The site on this SOS response-associated peptidase family protein from Clostridium posed a mixed chemical problem. A binder had to meet the backbone hydrogen-bonding groups of a strand, cover hydrophobic side chains on the chain's tail, and accommodate several positive charges nearby. All structures and binding changes described here were computed, and none was measured.

Target sequence: MKKVGDIMCGRYFINLNTFKKELEMFQGERFPGEESIVITKKGYMPMKWGFPLNNVNVINARGETLMSKPLFSKSFEERTLIVPTSGFYEWKNGIKYKVKLKNNEPMLLGGIYSGFVDNKETTYNAFTVITTEANGAMAKIHHRKPIVIPKEIQGDYLNNNITIERIMDINSKIDFFIEEEQGKEQLRLI

Starting binder, a 90-residue minibinder: MKMKVVVKINFEGDDFTDEDIEEVREIYEKLLKHKMKELGKDVEVEQAKTFEEYQELVKKYAKEGPLPINTAVSMEEFKEMRRHLKKLEQ

Computed backbone of the complex, before any changes:
Amino acid sequence: MKKVGDIMCGRYFINLNTFKKELEMFQGERFPGEESIVITKKGYMPMKWGFPLNNVNVINARGETLMSKPLFSKSFEERTLIVPTSGFYEWKNGIKYKVKLKNNEPMLLGGIYSGFVDNKETTYNAFTVITTEANGAMAKIHHRKPIVIPKEIQGDYLNNNITIERIMDINSKIDFFIEEEQGKEQLRLI
Amino acid sequence: MKMKVVVKINFEGDDFTDEDIEEVREIYEKLLKHKMKELGKDVEVEQAKTFEEYQELVKKYAKEGPLPINTAVSMEEFKEMRRHLKKLEQ
Repeated sequence: MKKVGDIMCGRYFINLNTFKKELEMFQGERFPGEESIVITKKGYMPMKWGFPLNNVNVINARGETLMSKPLFSKSFEERTLIVPTSGFYEWKNGIKYKVKLKNNEPMLLGGIYSGFVDNKETTYNAFTVITTEANGAMAKIHHRKPIVIPKEIQGDYLNNNITIERIMDINSKIDFFIEEEQGKEQLRLI
Repeated sequence: MKMKVVVKINFEGDDFTDEDIEEVREIYEKLLKHKMKELGKDVEVEQAKTFEEYQELVKKYAKEGPLPINTAVSMEEFKEMRRHLKKLEQ
């Protein structure tokens, strides 16, 4: 059966070699709505990908405007997280692109989380990935990119001691390396 | 015999109104049916609103071999899809 996807920043993958069992269970492609592993100031924990807002799953939050939205701003001020990835996928013109950092370095994405209630009235945590305007080679594929959290700022970021403006400024200078994923074209609606 | 397609649409950003959301679902389904017809396939589409509903529908139709689609749409893509549909219907 042909697998079809036409999504932006909505699929990342984990190929990190690690001794931690949390990451072992979550290796491979991660999809919106699925539970995946994240890093908070309290350590690794599983969370579902996407805020359940207005009866839809919101998988990204725009860094440029998140401080103007009460839920997002409060989450950024108190509940930041890092999504440990090896990179993400993006599609353009039916072609799947793999997006990574240089030298296959871990791509640590910035996110926020909050608590929600599901259809069975059970509380759970969910996260959304912070995005910003794309630059460099990424801008040729898509106008948005996820925020990366470099090692140097991870402590300040997880402890809520850095502004979104500073993070976006740092990210304006980060370049992604992009390669076409070998394989079949995805279904193209447009 | 029609091919079963199970669709879950996720959204990039929080700037979609309820009307936008419904229009996205409607346009996506029309474009999907049009594209599948171009590929010589007649399809029956079922959309899920939650991930749990999506998983349930995929299981429900498992013996029929459904095409599962878990995708996301940005506001920019919504506008592009709307423009493309207008061209197809002219």

In the starting model, the binder's first strand paired with the target backbone at Asn57 and Ile59, its first helix met the target's Leu187 and Leu189, and its acidic residues reached the target's Lys48, Arg62 and Lys69. Each variant was made from the reference, the best design up to that point, and compared with it.

I21L changed an isoleucine in the binder's first helix that rested against the target's Val56. It was a large predicted loss for binding and was dropped. The variant could not be placed reliably on the target, leaving no contacts to inspect. Since the two residues are isomers, the position of the branch probably mattered, either against Val56 or within the binder's fold.

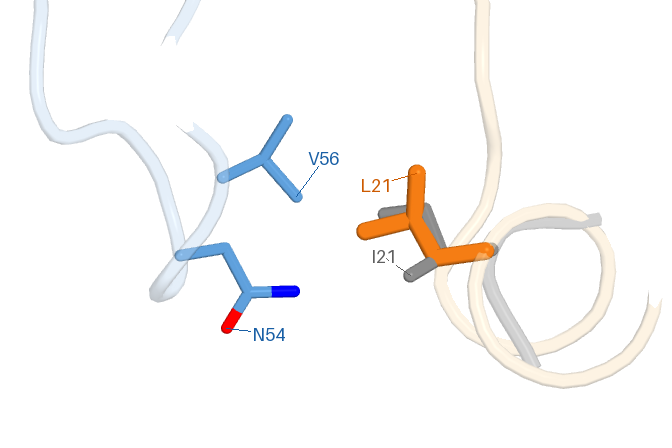
I21L near the target's Asn54 and Val56, with the old side chain in gray, the new one in orange and target residues in blue. Each close-up shows one of several predicted models, with close polar atoms joined by dashes; a bond that most other predictions lack is treated as absent in the text.

L31I+S74I altered the binder's Leu31, a first-helix residue lying against the target's Leu189, and Ser74, a third-strand residue that grazed the target's His143. In the model, the pair appeared to impair binding severely, and it was discarded. No dependable complex emerged. Isoleucine may have fitted the helix poorly or crowded the serine's place, but the effects could not be separated.

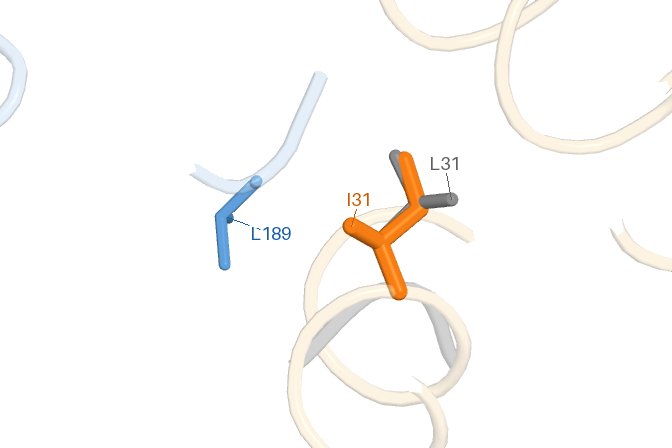
L31I beside the target's Leu189, with the variant overlaid on the earlier design's pose.

D15M+A72V replaced the binder's loop residue Asp15, which only brushed the target's Arg62, and its third-strand Ala72, which sat against the target's Ile59. Under these mutations, the interface was predicted to become much weaker, and the reference stayed. The binding geometry was uncertain. Valine might have been too bulky for the alanine's space, although removing a negative charge near an arginine could also have hurt.

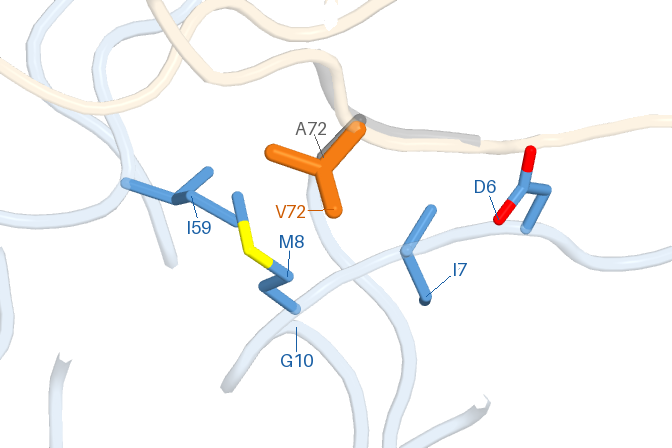
A72V overlaid on the earlier design's pose, among target residues including Ile7, Met8 and Ile59.

I69A shortened a residue in the binder's third strand that had no consistent target contact. The computed verdict was neutral for binding, so it was not kept. Ala69 lightly touched the target's Val4 and Gly5. The binder's Met36 traded the target's Leu187 for Val4, and its Leu31 lost the target's Leu189, so contacts seemed to be rearranged without net benefit.

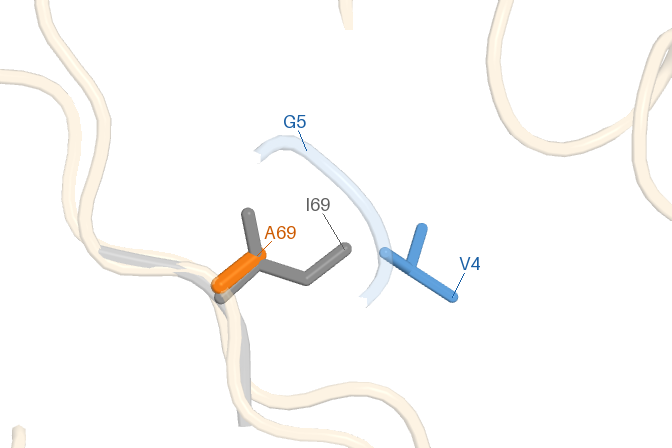
I69A with the target's Val4 and Gly5.

E12S+G13F changed the loop after the binder's first strand, where Glu12 lay against the target's Met8 and Asn60, and Gly13 formed a backbone hydrogen bond with Asn60. The pair was a heavy loss for predicted binding and was set aside. The model found no trustworthy arrangement. A phenyl ring in place of glycine could have crowded the loop, though this variant alone could not assign the cause.

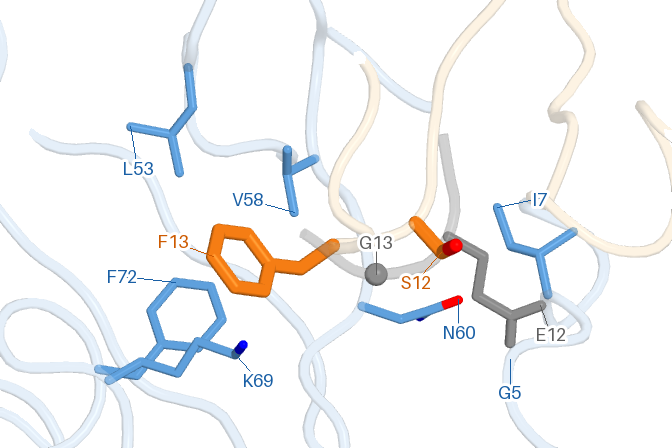
E12S+G13F with nearby target residues, including Val58, Asn60, Lys69 and Phe72.

E76Y replaced a glutamate in the binder's third helix that formed a salt bridge with the target's Arg62 and both touched and hydrogen-bonded to its His143. It appeared to impair modelled binding greatly and was not retained. No reliable pose was obtained. Tyrosine is bulkier and uncharged, so the likely cost was losing the carboxylate that complemented the arginine.

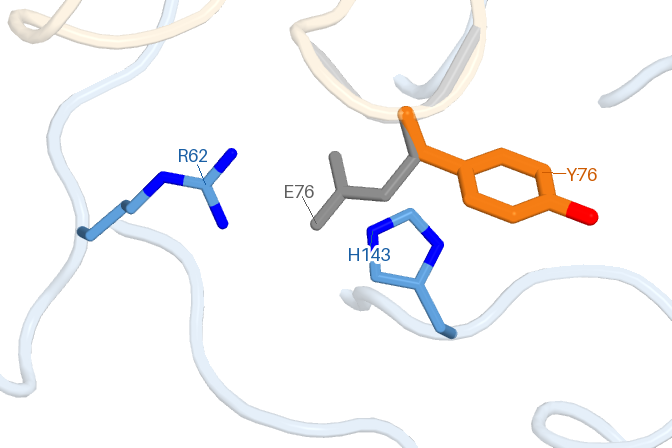
E76Y overlaid on the earlier design's pose, next to the target's Arg62 and His143.

G13D+F51L put an acid at the binder's Gly13, the backbone partner of the target's Asn60, and a leucine at second-helix Phe51, whose ring covered the target's Gly33 and Glu34. With both in place, the interface was expected to become far weaker, and the starting design remained the reference. The complex could not be modelled with confidence. Leucine may have been a poor substitute for a flat ring over that stretch of strand, but neither mutation was isolated.

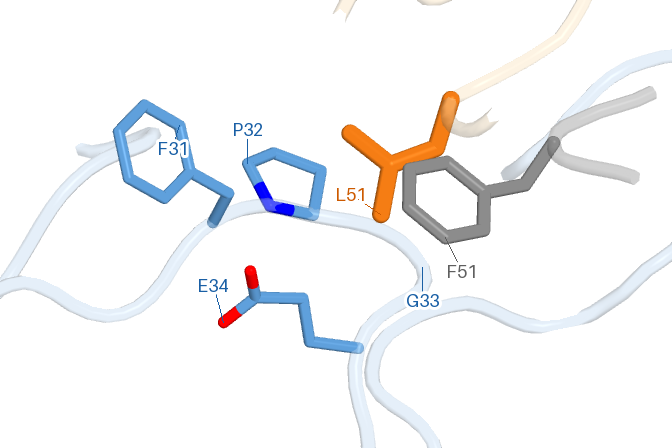
F51L beside the target's Phe31, Pro32, Gly33 and Glu34.

E12S alone shortened the binder glutamate that lay against the target's Met8 and Asn60. The verdict was stabilizing for predicted binding, and this variant became the reference. Ser12 hydrogen-bonded to Asn60, suggesting that a short hydroxyl side chain suited that amide better than a long acid did. The result also pointed to G13F as the damaging half of E12S+G13F.

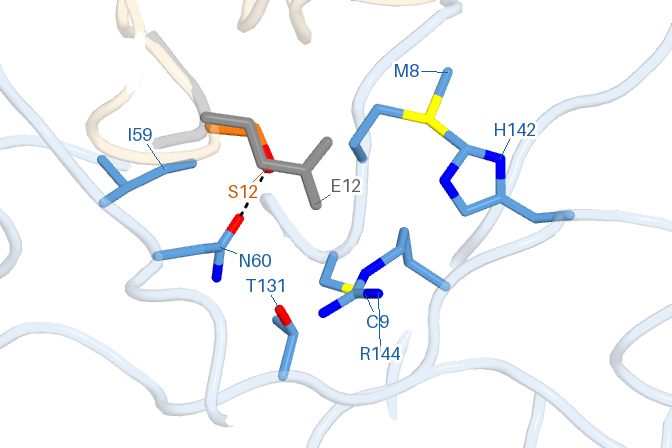
E12S among target residues including Met8, Ile59, Asn60 and His142.

K8M changed a lysine in the binder's first strand that made only glancing contact with the target's Asn57. It was a predicted gain for binding and was carried forward with E12S. The methionine's contact with Asn57 was just as marginal, so the contacts did not explain the gain. A long, uncharged side chain may simply have sat better on this strand.

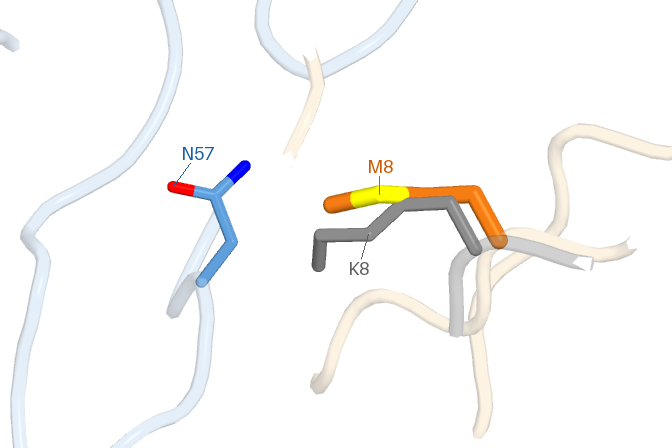
K8M near the target's Asn57.

D14N+F16L altered two binder loop residues: Asp14, which lay against the target's Lys69 and Phe72, and Phe16, which skimmed the target's Asn54. The pair appeared to impair binding in the model and was dropped. Asn14 stayed against Phe72 and made a hydrogen bond to Lys69 involving the backbone, while Leu16 had no lasting target contact. Losing either the negative charge near the lysine or the aromatic ring could have been responsible.

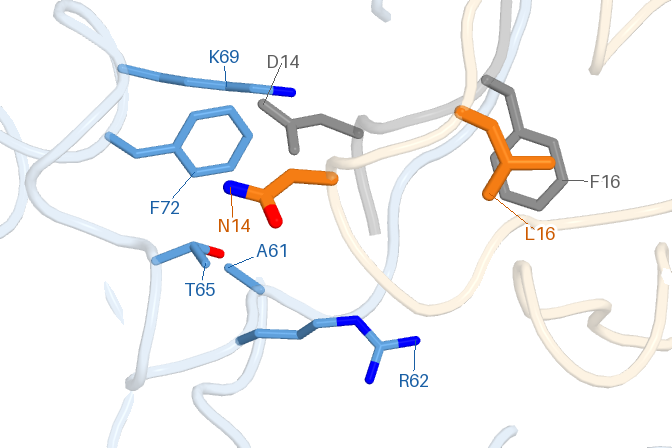
D14N+F16L with target residues including Arg62, Lys69 and Phe72.

F51Y+E80Q added a hydroxyl to the binder ring covering the target's Gly33 and Glu34, and neutralized the binder's third-helix Glu80, which leaned on the target's Ile190. The computed interface became neither stronger nor weaker, and the reference was unchanged. Tyr51 kept both contacts and hydrogen-bonded to Glu34, while Gln80 only grazed Ile190. These shifts may have offset each other, and the outcome was consistent with an aromatic ring suiting position 51.

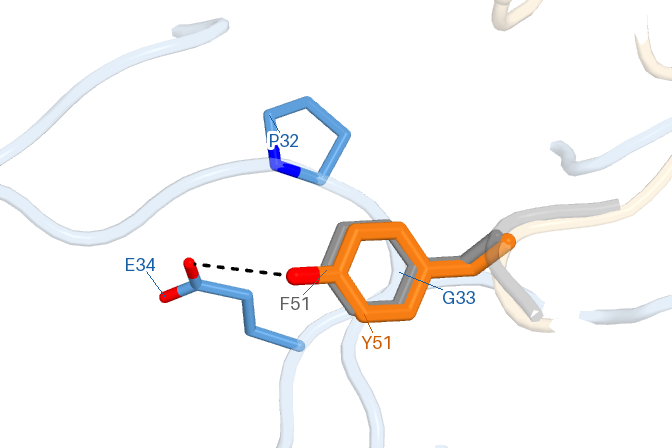
F51Y beside the target's Pro32, Gly33 and Glu34.

M8S shortened the binder's recently added methionine, which was in faint contact with the target's Asn57. It was judged destabilizing for modelled binding, so methionine stayed. Ser8 made no regular target contact, and the binder's Ala72 lost the target's Ile59. Methionine had now outperformed both a charged residue and a small polar one, perhaps because its nonpolar bulk supported the binder's sheet.

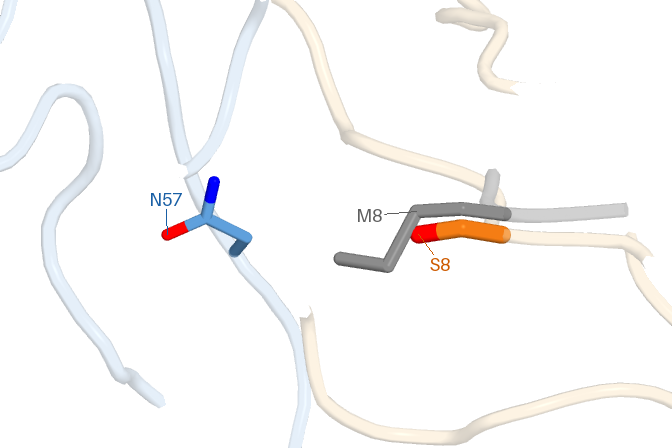
M8S near the target's Asn57.

F11Y modified the binder's first-strand Phe11, which rested on the target's Val56 and formed backbone hydrogen bonds with its Asn57 and Ile59. It was predicted to be binding-neutral and was not adopted. Tyr11 preserved all of these interactions, as expected when the ring and backbone are retained. The binder's Ala72 again lost the target's Ile59, so that loss alone was unlikely to explain the M8S result.

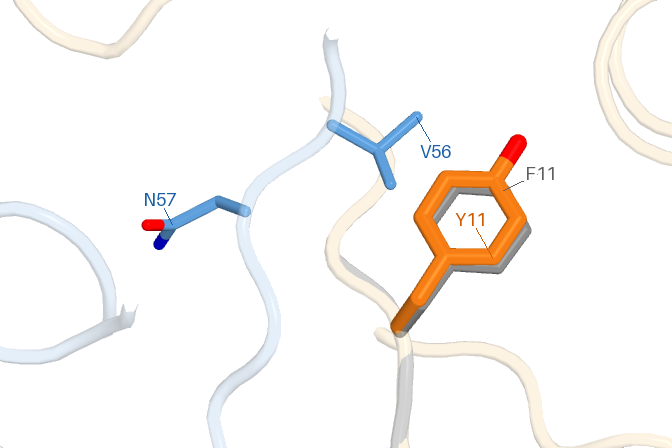
F11Y with the target's Val56 and Asn57.

M81F placed a ring in the binder's third helix, where Met81 just reached the target's Ile190. It appeared to have no real effect on computed binding, and the reference stood. Phe81 made fuller contact with Ile190, but covering the target's last residue, which was plausibly mobile, may have been worth little.

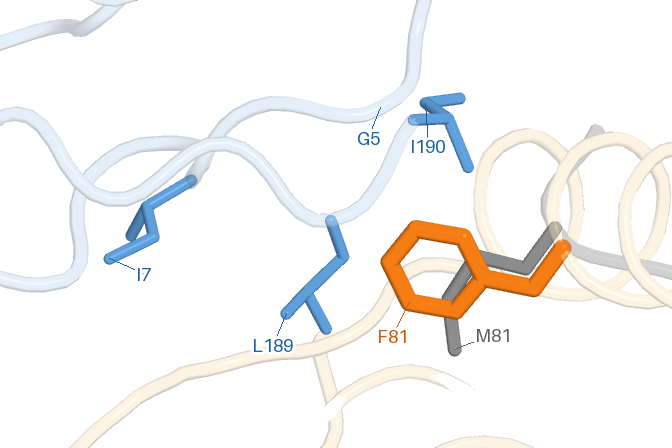
M81F with the target's Gly5, Ile7, Leu189 and Ile190.

G13D+D20E changed the binder's Gly13, still paired with the target's Asn60 backbone, and its first-helix Asp20, which had no persistent target contact. Under these mutations, the interface was predicted to become stronger, and the variant became the reference. Asp13 formed a salt bridge with the target's Arg62 in place of the backbone bond, and the binder's Asp14 gained contact with the target's Val58. Glu20 still had no stable partner on the target. The salt bridge was the likeliest explanation, although a contribution from Glu20 could not be excluded. This cast suspicion on F51L in the earlier G13D+F51L, with the caveat that Ser12 and Met8 had been absent then.

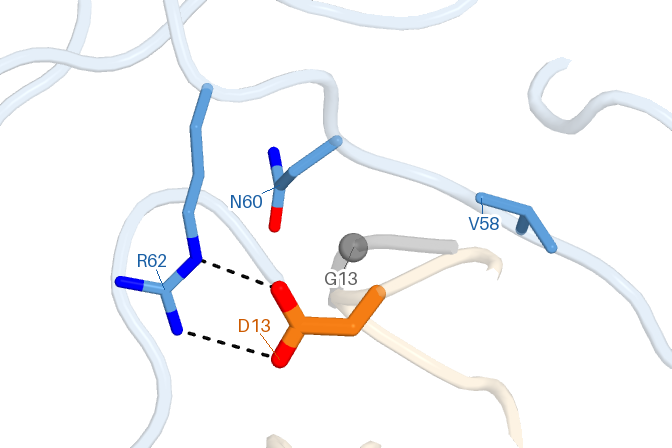
G13D with the target's Val58, Asn60 and Arg62.

R25V+L32V shortened two residues in the binder's first helix: Arg25, which brushed the target's Asn55 and Val56, and Leu32, which lay against its Leu187 and Leu189. The predicted verdict was neutral for binding, and the pair was not kept. Val25 had no consistent target contact, and Val32 retained only Leu189. Elsewhere, the binder's Phe51 gained the target's Phe31, and its Asn70 gained contact with the target's Pro32 and a backbone hydrogen bond to Arg11, which may have compensated.

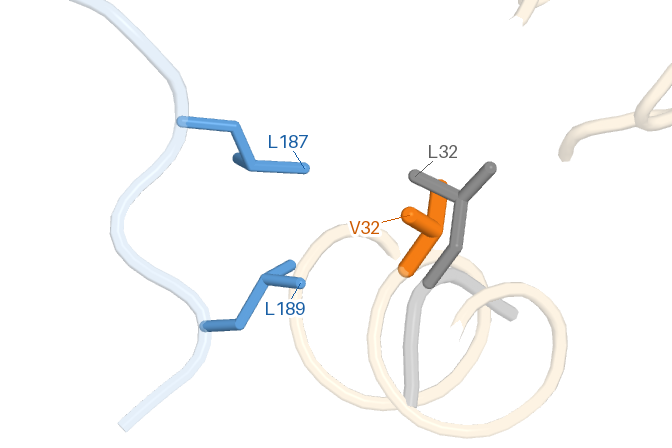
L32V beside the target's Leu187 and Leu189.

The best design overall carried K8M+E12S+G13D+D20E. Its predicted binding was far better than the starting design's, and its interface was modelled with confidence.

Final binder: MKMKVVVMINFSDDDFTDEEIEEVREIYEKLLKHKMKELGKDVEVEQAKTFEEYQELVKKYAKEGPLPINTAVSMEEFKEMRRHLKKLEQ

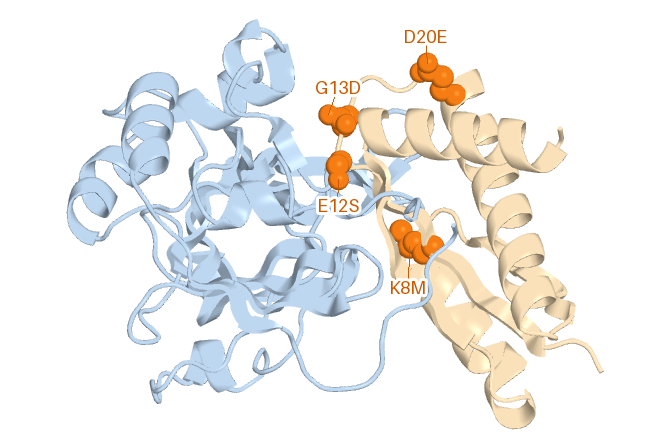
The whole final complex, with the target in pale blue, the binder in pale orange and the side chains that differ from the start as orange spheres.

Taken together, the predictions favored a binder that paired its first strand with the target's Asn57 and Ile59 and followed it with a compact polar loop. In that loop, the binder's Ser12 hydrogen-bonded to the target's Asn60, and its Asp13 and Asp14 formed salt bridges with the target's Arg62 and Lys69. A second acid facing Arg62, the binder's Glu76, was also favored. Around this polar center, the preferred binder had isoleucine at 21 against the target's Val56, aromatic rings at 11 and 51, and methionine at 8, while its first helix covered the target's Leu187 and Leu189.

The predictions argued against large aromatic residues at binder positions 13 and 76, leucine at 21 and serine at 8. L31I+S74I, D15M+A72V, D14N+F16L and G13D+F51L were also disfavored, though only as pairs. Extra contact with the target's terminal Ile190 brought no predicted benefit.